Editing a minibinder against the transcriptional regulator TrmB

The target is TrmB from Actinomycetes, possibly a single domain of it: MVIDVSGMIAKLRAAGGDTTDVEVKLAAGGLPVSLTATLSALANLPGGGTIILGLDERVGFRPVRIAEPQPLKQSLAAKARAFTPPVRLTIDDGIVDGEPVVVARVHECDRSAKPCRVTATGASYRRVVPARV

The starting binder has 92 residues: HMTPKEKANFLFDHDREEVEKVMDDAFANFGLSKEQKEEIEKRFKQLEELIKKHKKKVAETDSKAELQKLVDEVNQFATDIVDFIVIQMQLS

This is the structural model for those sequences.
């Protein structure tokens, strides 16, 4: 299913930057390096948040091409499983200005289980989508 | 539009910038010990050295497969640093 997030993007463009609960990542070269930090922040945030992969914040949140969206989604899901308890994600295809993006809704970690922590042994999920050059 | 070599160099710099942002946030907003900060800074310096080495290799290769390997190596190293930083933030 393809989700149109144009309304959310319009709000981000009007605000001139990311909001507390929406993180935008370039991801043109593969899985964002900051992903673990982003997952940690959003999963422990009341209400969770949304990650949008494939936008360039520096040029008005314009889409960049994601070369391999399915492996990118698999790597994202694998990173979420490296937490204790695992970070719960809803990962969808999205569209911005007619171009594909990946949209991940990060569900708030259960209050009784907070904080969601990176599992030291789970760090082995480092096989990410190769950047296409 | 970037050539493959230009894209590789761009991706190295982007990865460095992402690690630096996480490191700066951790140092500003978490109670990290001196030893934790020193270890993070050491790893960040190692990333900068790796990028310098790989930029030289990029200039010397026309192989897209080799460029891909170089990009993947920097990306994995940078990712490991972010993972390490987040673990330190959890221990602070």
């Amino acid at each position: 299913m393809v989700i149109d997030v144009s309304g959310m993007i319009a709000k981000l463009r009007a605000a001139g930057g990311d909001t507390t609960d929406v993180e935008v990542k370039l991801a043109a070269g593969g899985l964002p390096v900051s992903l673990t930090a982003t997952l940690s922040a959003l999963a422990n945030l009341p209400g969770g948040g949304t990650i949008i992969l494939g936008l360039d914040e520096r040029v008005g949140f314009r889409p960049v091409r994601i070369a391999e969206p399915q492996p990118l989604k698999q790597s994202l899901a694998a990173k979420a499983r490296a937490f204790t308890p695992p970070v719960r994600l809803t990962i969808d295809d999205g569209i911005v200005d007619g171009e594909p993006v990946v949209v991940a809704r990060v569900h708030e970690c259960d209050r009784s289980a907070k904080p969601c922590r990176v599992t030291a042994t789970g760090a082995s999920y480092r096989r990410v989508v190769p950047a296409r050059v | 539009h970037m050539t493959p070599k230009e894209k590789a160099n761009f991706l190295f710099d982007h990865d460095r910038e992402e690690v630096e942002k996480v490191m700066d946030d951790a140092f500003a907003n978490f109670g990290l010990s001196k030893e934790q900060k020193e270890e993070i800074e050491k790893r960040f310096k190692q990333l900068e050295e790796l990028i310098k080495k790989h930029k030289k290799k990029v200039a010397e290769t026309d192989s897209k497969a080799e460029l891909q390997k170089l990009v993947d190596e920097v990306n994995q190293f940078a990712t490991d640093i972010v993972d390490f930083i987040v673990i330190q933030m959890q221990l602070s």

All structures and binding outcomes here are computed, not measured. The binder starts with two helices on the target. Helix 1 runs past target L26, G29, V33 and S34, while helix 3 covers target V33, the helical residues S34, T36, A37 and K79, and the loop at R117 and V118. Both also reach the target's C-terminal tail. Each round edits the incumbent, the best design so far.

Round 1. K7R changes a helix 1 lysine that hydrogen bonds to the backbone of target R132 and rests against V133. Under this edit the interface is predicted to become stronger, and the variant becomes the incumbent. The arginine keeps both contacts and adds a hydrogen bond to the backbone of target A28, probably because its branched tip can bridge loop and tail.

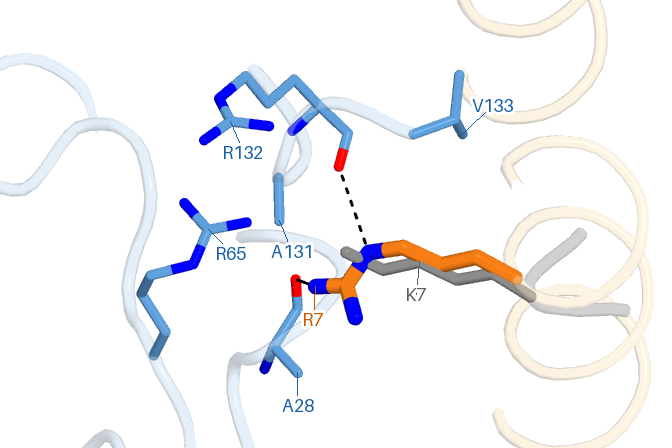
K7R near target A28, R132 and V133, with the old side chain gray, the new one orange and target residues blue. In every panel, a dashed line is a polar contact in that particular model; a bond that most other predictions lack is treated as absent in the text.

Round 2. A8V, L11T, E18N and Q90R come together. Binder A8 and L11 graze the target's tail, L11 also G29; E18 hydrogen bonds to the target backbone at V33 and S34, and Q90 grips target R117 and V118. The modelled complex appears far less stable than the incumbent, which stays. No reliable pose emerges. Disrupted hydrogen bonds at binder 18 and 90 are plausible causes, but neither is isolated.

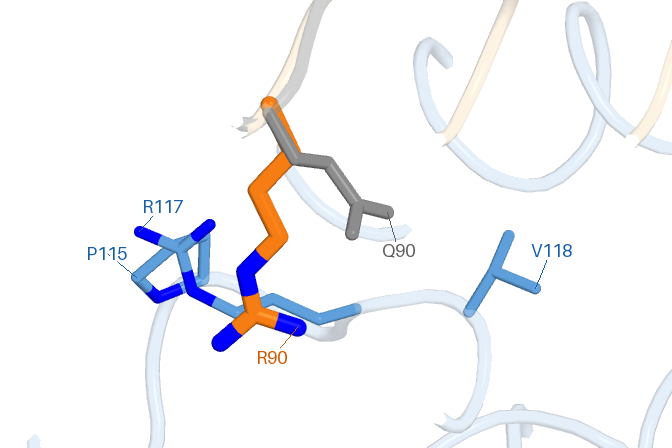
Q90R, overlaid on the earlier pose, beside target P115, R117 and V118.

Round 3. The edits are R7Y, H14N, K64E and D80N. Binder R7 bridges target A28 and R132, H14 lies on target L26, K64 meets target V133, and D80 has no steady partner. Engagement is predicted to be impaired, and the set is dropped. In a shifted pose, Y7 leans on target A28 without hydrogen bonding, N14 only brushes target L26 and R58, and several tail contacts disappear. The cost may be shared among these losses.

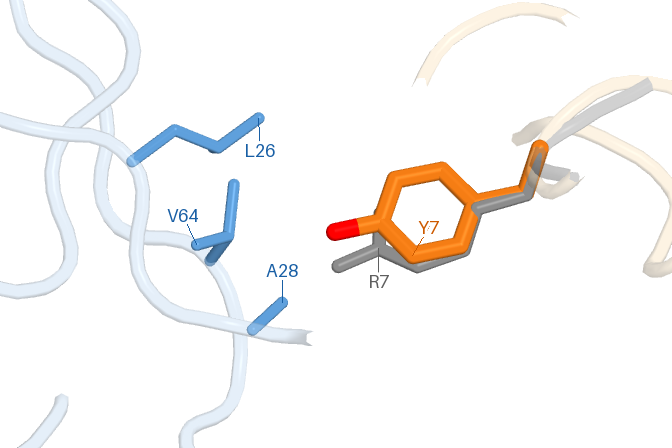
R7Y near target L26, A28 and V64, with the old binder overlaid on the new pose.

Round 4. F84D replaces a helix 3 phenylalanine that makes no lasting target contact. This variant is predicted to bind better and takes over. The aspartate finds no partner either, and packing against target P130 and V133 is lost elsewhere, so the contacts do not explain the gain.

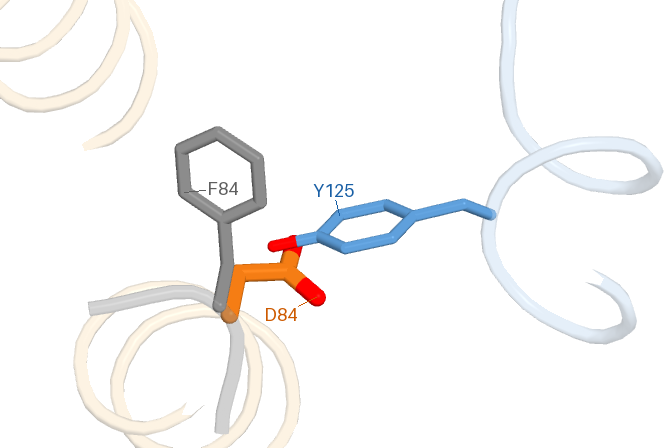
F84D with target Y125.

Round 5. L11H alters a helix 1 leucine that now skims target L26 and G29. Here the edit sharply lowers predicted binding and is discarded. The binder has no dependable placement; perhaps a polar ring fits poorly against this loop, however light the leucine's contact.

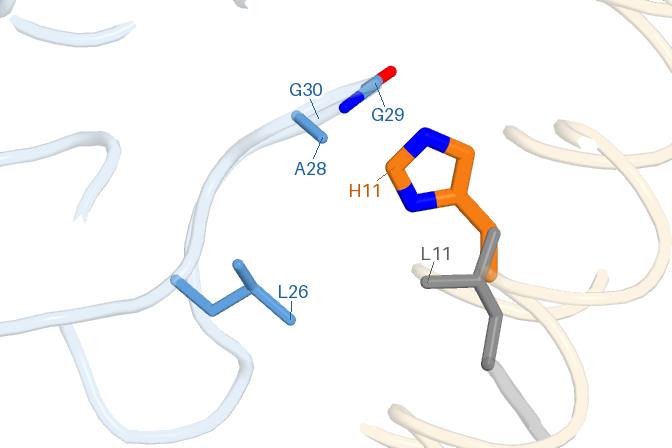
L11H beside target L26, A28, G29 and G30.

Round 6. T79L changes a helix 3 threonine in light contact with target V33 and K79. When it is modelled, the complex is severely destabilized, and the threonine stays. With no trustworthy pose to inspect, one can only suspect that leucine is too large for the space.

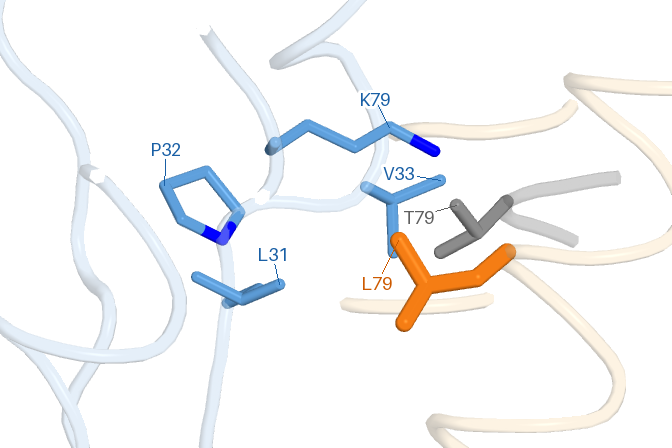
Binder T79L near target L31, P32, V33 and K79.

Round 7. A65S, A78L, D83T and D84F all fall on helix 3. Binder A78 sits against target V33, and D83 hydrogen bonds to target T36 and forms a salt bridge with target K79; the other two have no steady contacts. Under these edits the predicted interface becomes far weaker, and none is kept. The docking is uncertain. Crowding at 78 and loss of the salt bridge could each contribute.

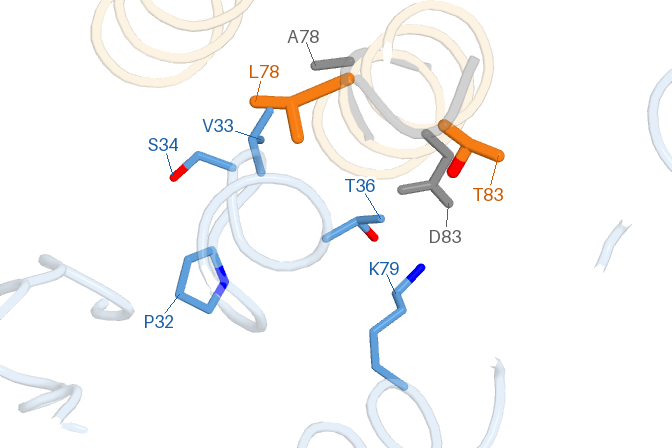
D83T and A78L, overlaid on the earlier pose, with target V33, T36 and K79.

Round 8. D15N neutralizes a helix 1 aspartate lying against target V33. Carrying it, the computed complex appears much less stable than the incumbent, so aspartate remains. No convincing pose is found, and the original packing does not explain why so similar a side chain costs so much.

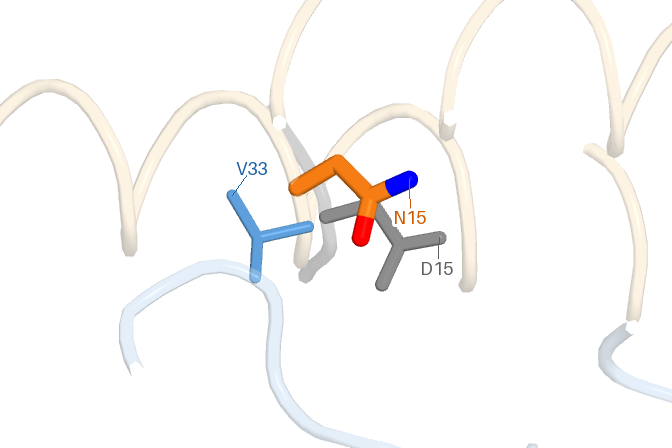
D15N beside target V33.

Round 9. V86F enlarges a helix 3 valine nestled among target T36, A37 and V118. If the binder takes this on, its engagement is expected to be badly impaired, and the edit is rejected. The complex has no well-defined arrangement, likely because the ring overfills a hollow that suits valine.

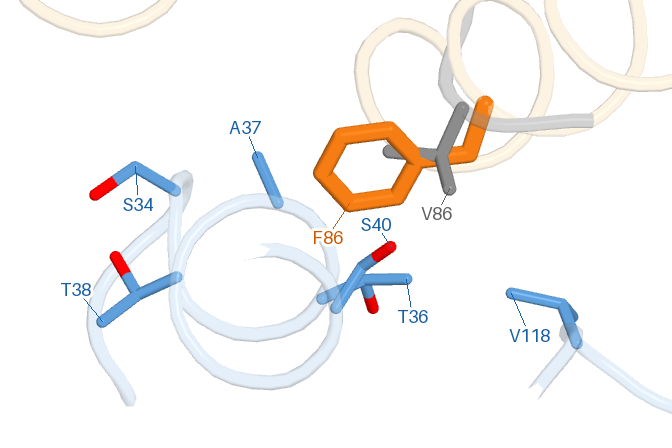
V86F, overlaid on the earlier pose, among target T36, A37, S40 and V118.

Round 10. Q90E puts a charge near the end of helix 3, where glutamine packs against and hydrogen bonds with target R117 and V118. The variant is predicted to bind worse and is set aside. The pose shifts; glutamate still touches target R117 and bonds to the V118 backbone, but the bond to R117 and packing on V118 are gone. A neutral amide seems to suit this loop better, despite the nearby arginine.

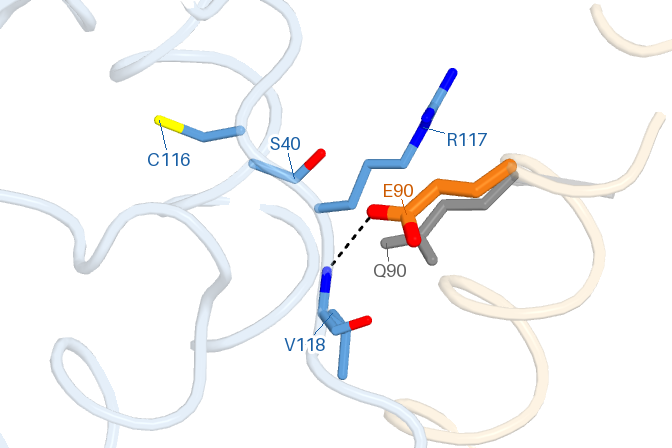
Q90E with target S40, C116, R117 and V118.

Round 11. L11I, V82D, D84F and Q90W are combined. Binder L11 skims target L26 and G29, V82 covers target V33 and S34, D84 is free of the target, and Q90 holds its R117 loop. The combination greatly lowers computed binding, leaving the incumbent in place. No credible pose remains. Burying a charge at 82 is a reasonable suspect, though the other edits may matter too.

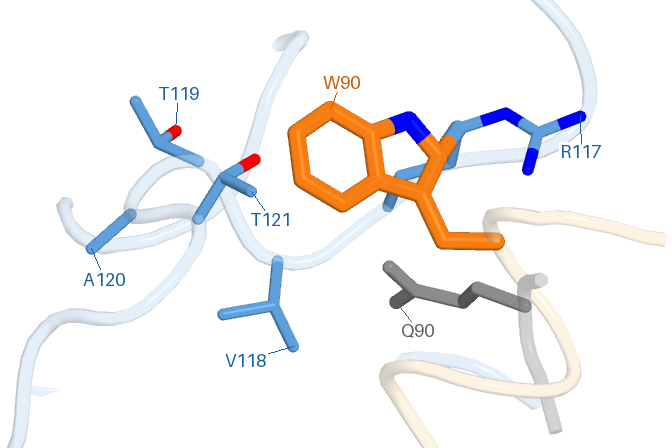
Q90W beside target R117, V118 and A120.

Round 12. I87L reshapes a helix 3 side chain that rests on target V118. In the model the complex is destabilized, so isoleucine is retained. Leucine only grazes target V118 and A120, suggesting that the position of the branch matters as well as hydrophobicity.

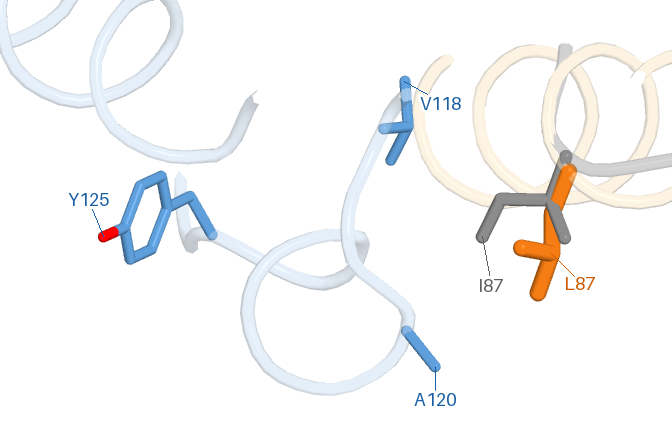
I87L near target V118, A120 and Y125.

Round 13. R7E reverses the charge of the binder arginine that hydrogen bonds to the backbone of target A28. The interface is predicted to become much weaker, and arginine stays. There is no reliable placement. Glutamate cannot donate that bond, and its charge may be unwelcome beside backbone carbonyls.

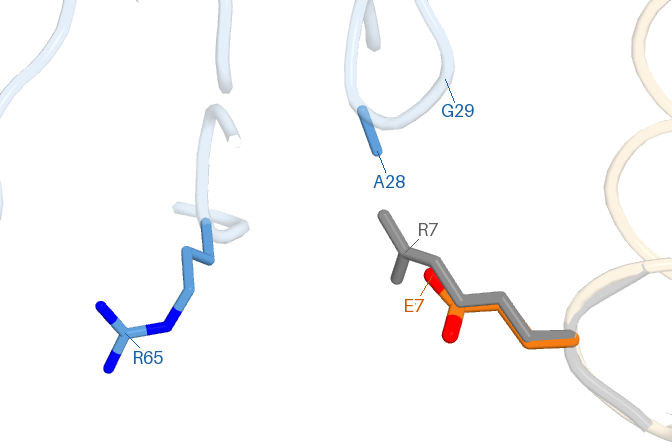
R7E, overlaid on the earlier pose, near target A28, G29 and R65.

Round 14. N75H replaces a helix 3 asparagine that just reaches target L31 and V33. Carrying it, the modelled complex appears more stable and becomes the incumbent. Histidine hydrogen bonds to the backbone of target L31 and packs against V33, while the pose shifts and binder E18 gains a bond to the backbone of target S34. The ring probably helps by offering both a polar group and a packing face.

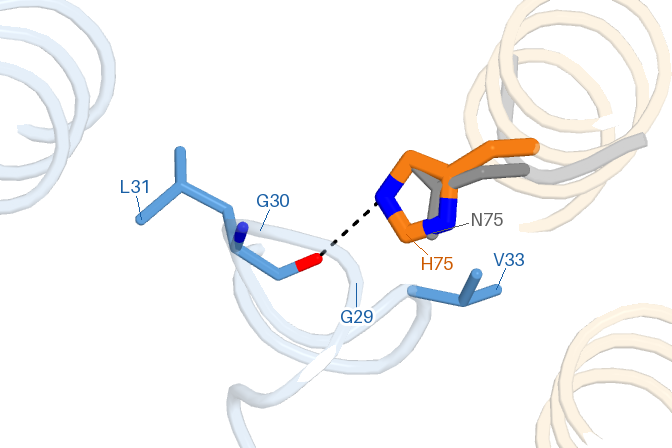
N75H with target G29, G30, L31 and V33.

Round 15. V86L adds one carbon to the binder valine seated among target T36, A37 and V118. Predicted engagement is strongly impaired, and valine is kept. Leucine loses target V118 and the binder shifts, gaining contacts with target E57, R65 and T121 but loosening helix 1 from target V33 and S34. As with phenylalanine, excess bulk is the likely trouble.

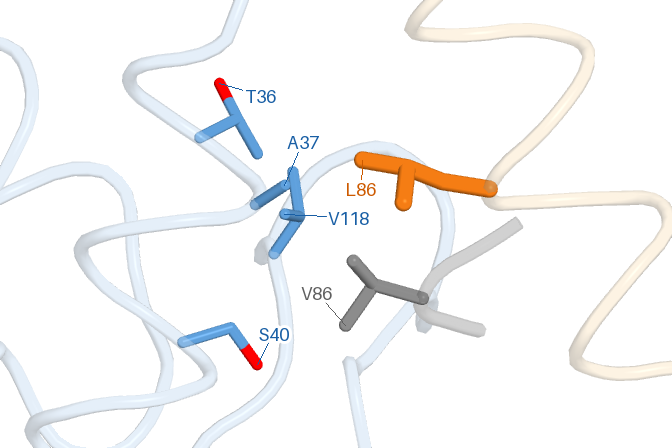
V86L among target T36, A37, S40 and V118.

Round 16. D80A trims a helix 3 aspartate with no consistent target partner. The variant is predicted to bind about the same, so the incumbent stands. Alanine makes no steady contact either, as fits a position outside the interface.

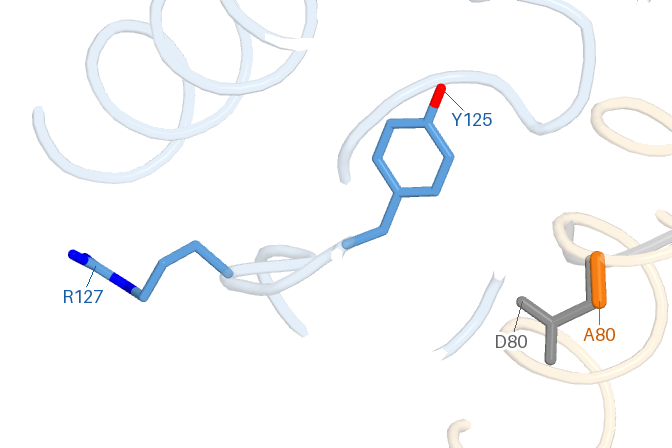
D80A with target Y125 and R127.

Round 17. D15W puts a large ring where the binder's aspartate meets target V33. Here predicted binding holds roughly steady, and the edit is not adopted. Tryptophan spreads over target G29, V33 and A131, and binder E18 gains packing on target S34. The added surface may offset whatever aspartate supplies, which asparagine apparently cannot do.

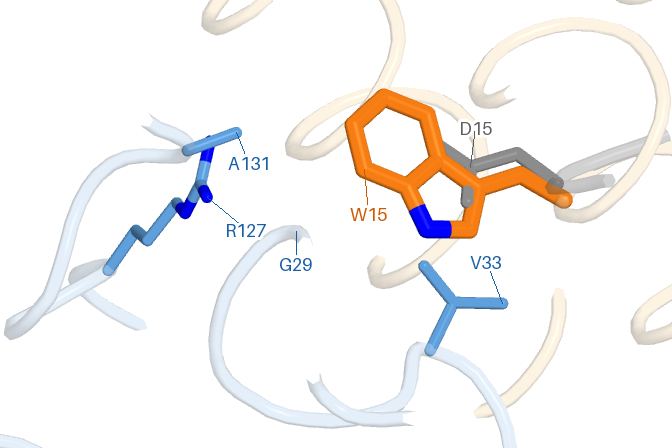
D15W near target G29, V33, R127 and A131.

Round 18. R7L, D15W, A65D and D84F arrive together. Binder R7 bonds to the backbone of target A28 and D15 touches target V33, while A65 and D84 lack steady contacts. When modelled, the complex is stabilized, and all four are carried forward. L7 only brushes target A28, W15 covers target G29 and V33, E18 gains packing on target S34, and D83 loses packing on target T36. No single edit earns the credit: D15W alone changed little, and D84F undoes an earlier gain.

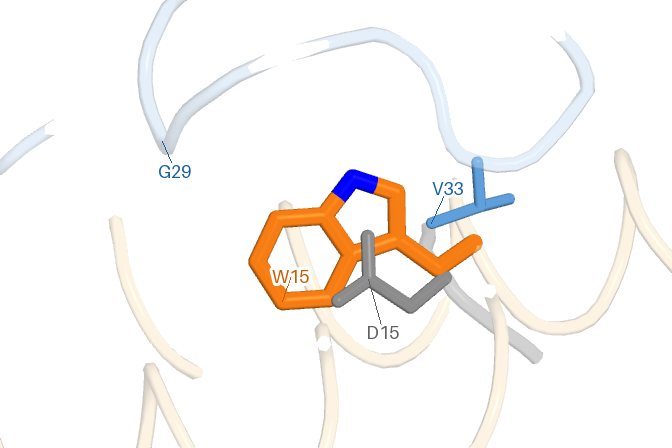
D15W against target G29 and V33.

The best design is that of round 18. It differs from the start by K7L, D15W, A65D and N75H, has a confidently modelled interface, and is predicted to bind far better: HMTPKELANFLFDHWREEVEKVMDDAFANFGLSKEQKEEIEKRFKQLEELIKKHKKKVAETDSKDELQKLVDEVHQFATDIVDFIVIQMQLS

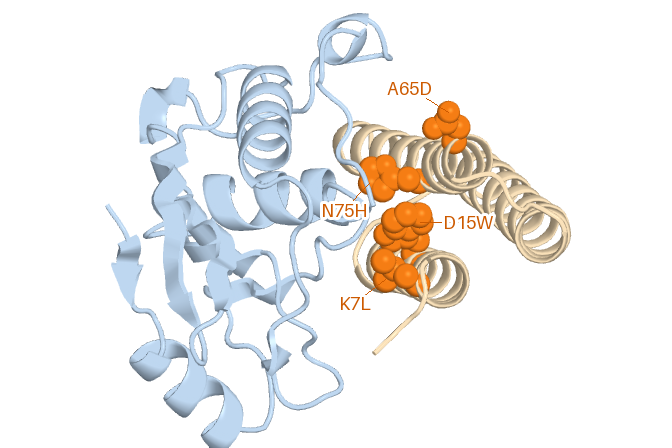
The final complex, with the target pale blue, the binder pale orange and side chains that differ from the start as orange spheres.

The predictions favor a binder that surrounds target V33 and S34, using compact side chains at binder V22, A78 and V82, a hydrogen-bonding glutamate at 18, and a histidine at 75 that reaches the target backbone. Further along helix 3, they favor valine at 86, isoleucine at 87 and neutral glutamine at 90 around target V118. The best model also keeps binder D83 paired with target T36 and K79, lays F10 and H14 on target L26, and engages target R58 through H14 and E17. Like the roles of binder 18, 22, 78 and 82, these are read from the structure and not from single edits.

Binder position 15 accepts aspartate or tryptophan, and position 7 accepts arginine or, alongside other edits, leucine. Contact with the target's tail appears dispensable. The predictions argue against extra bulk at binder 79 or 86, leucine at 87, glutamate at 7 or 90, histidine at 11 and asparagine at 15.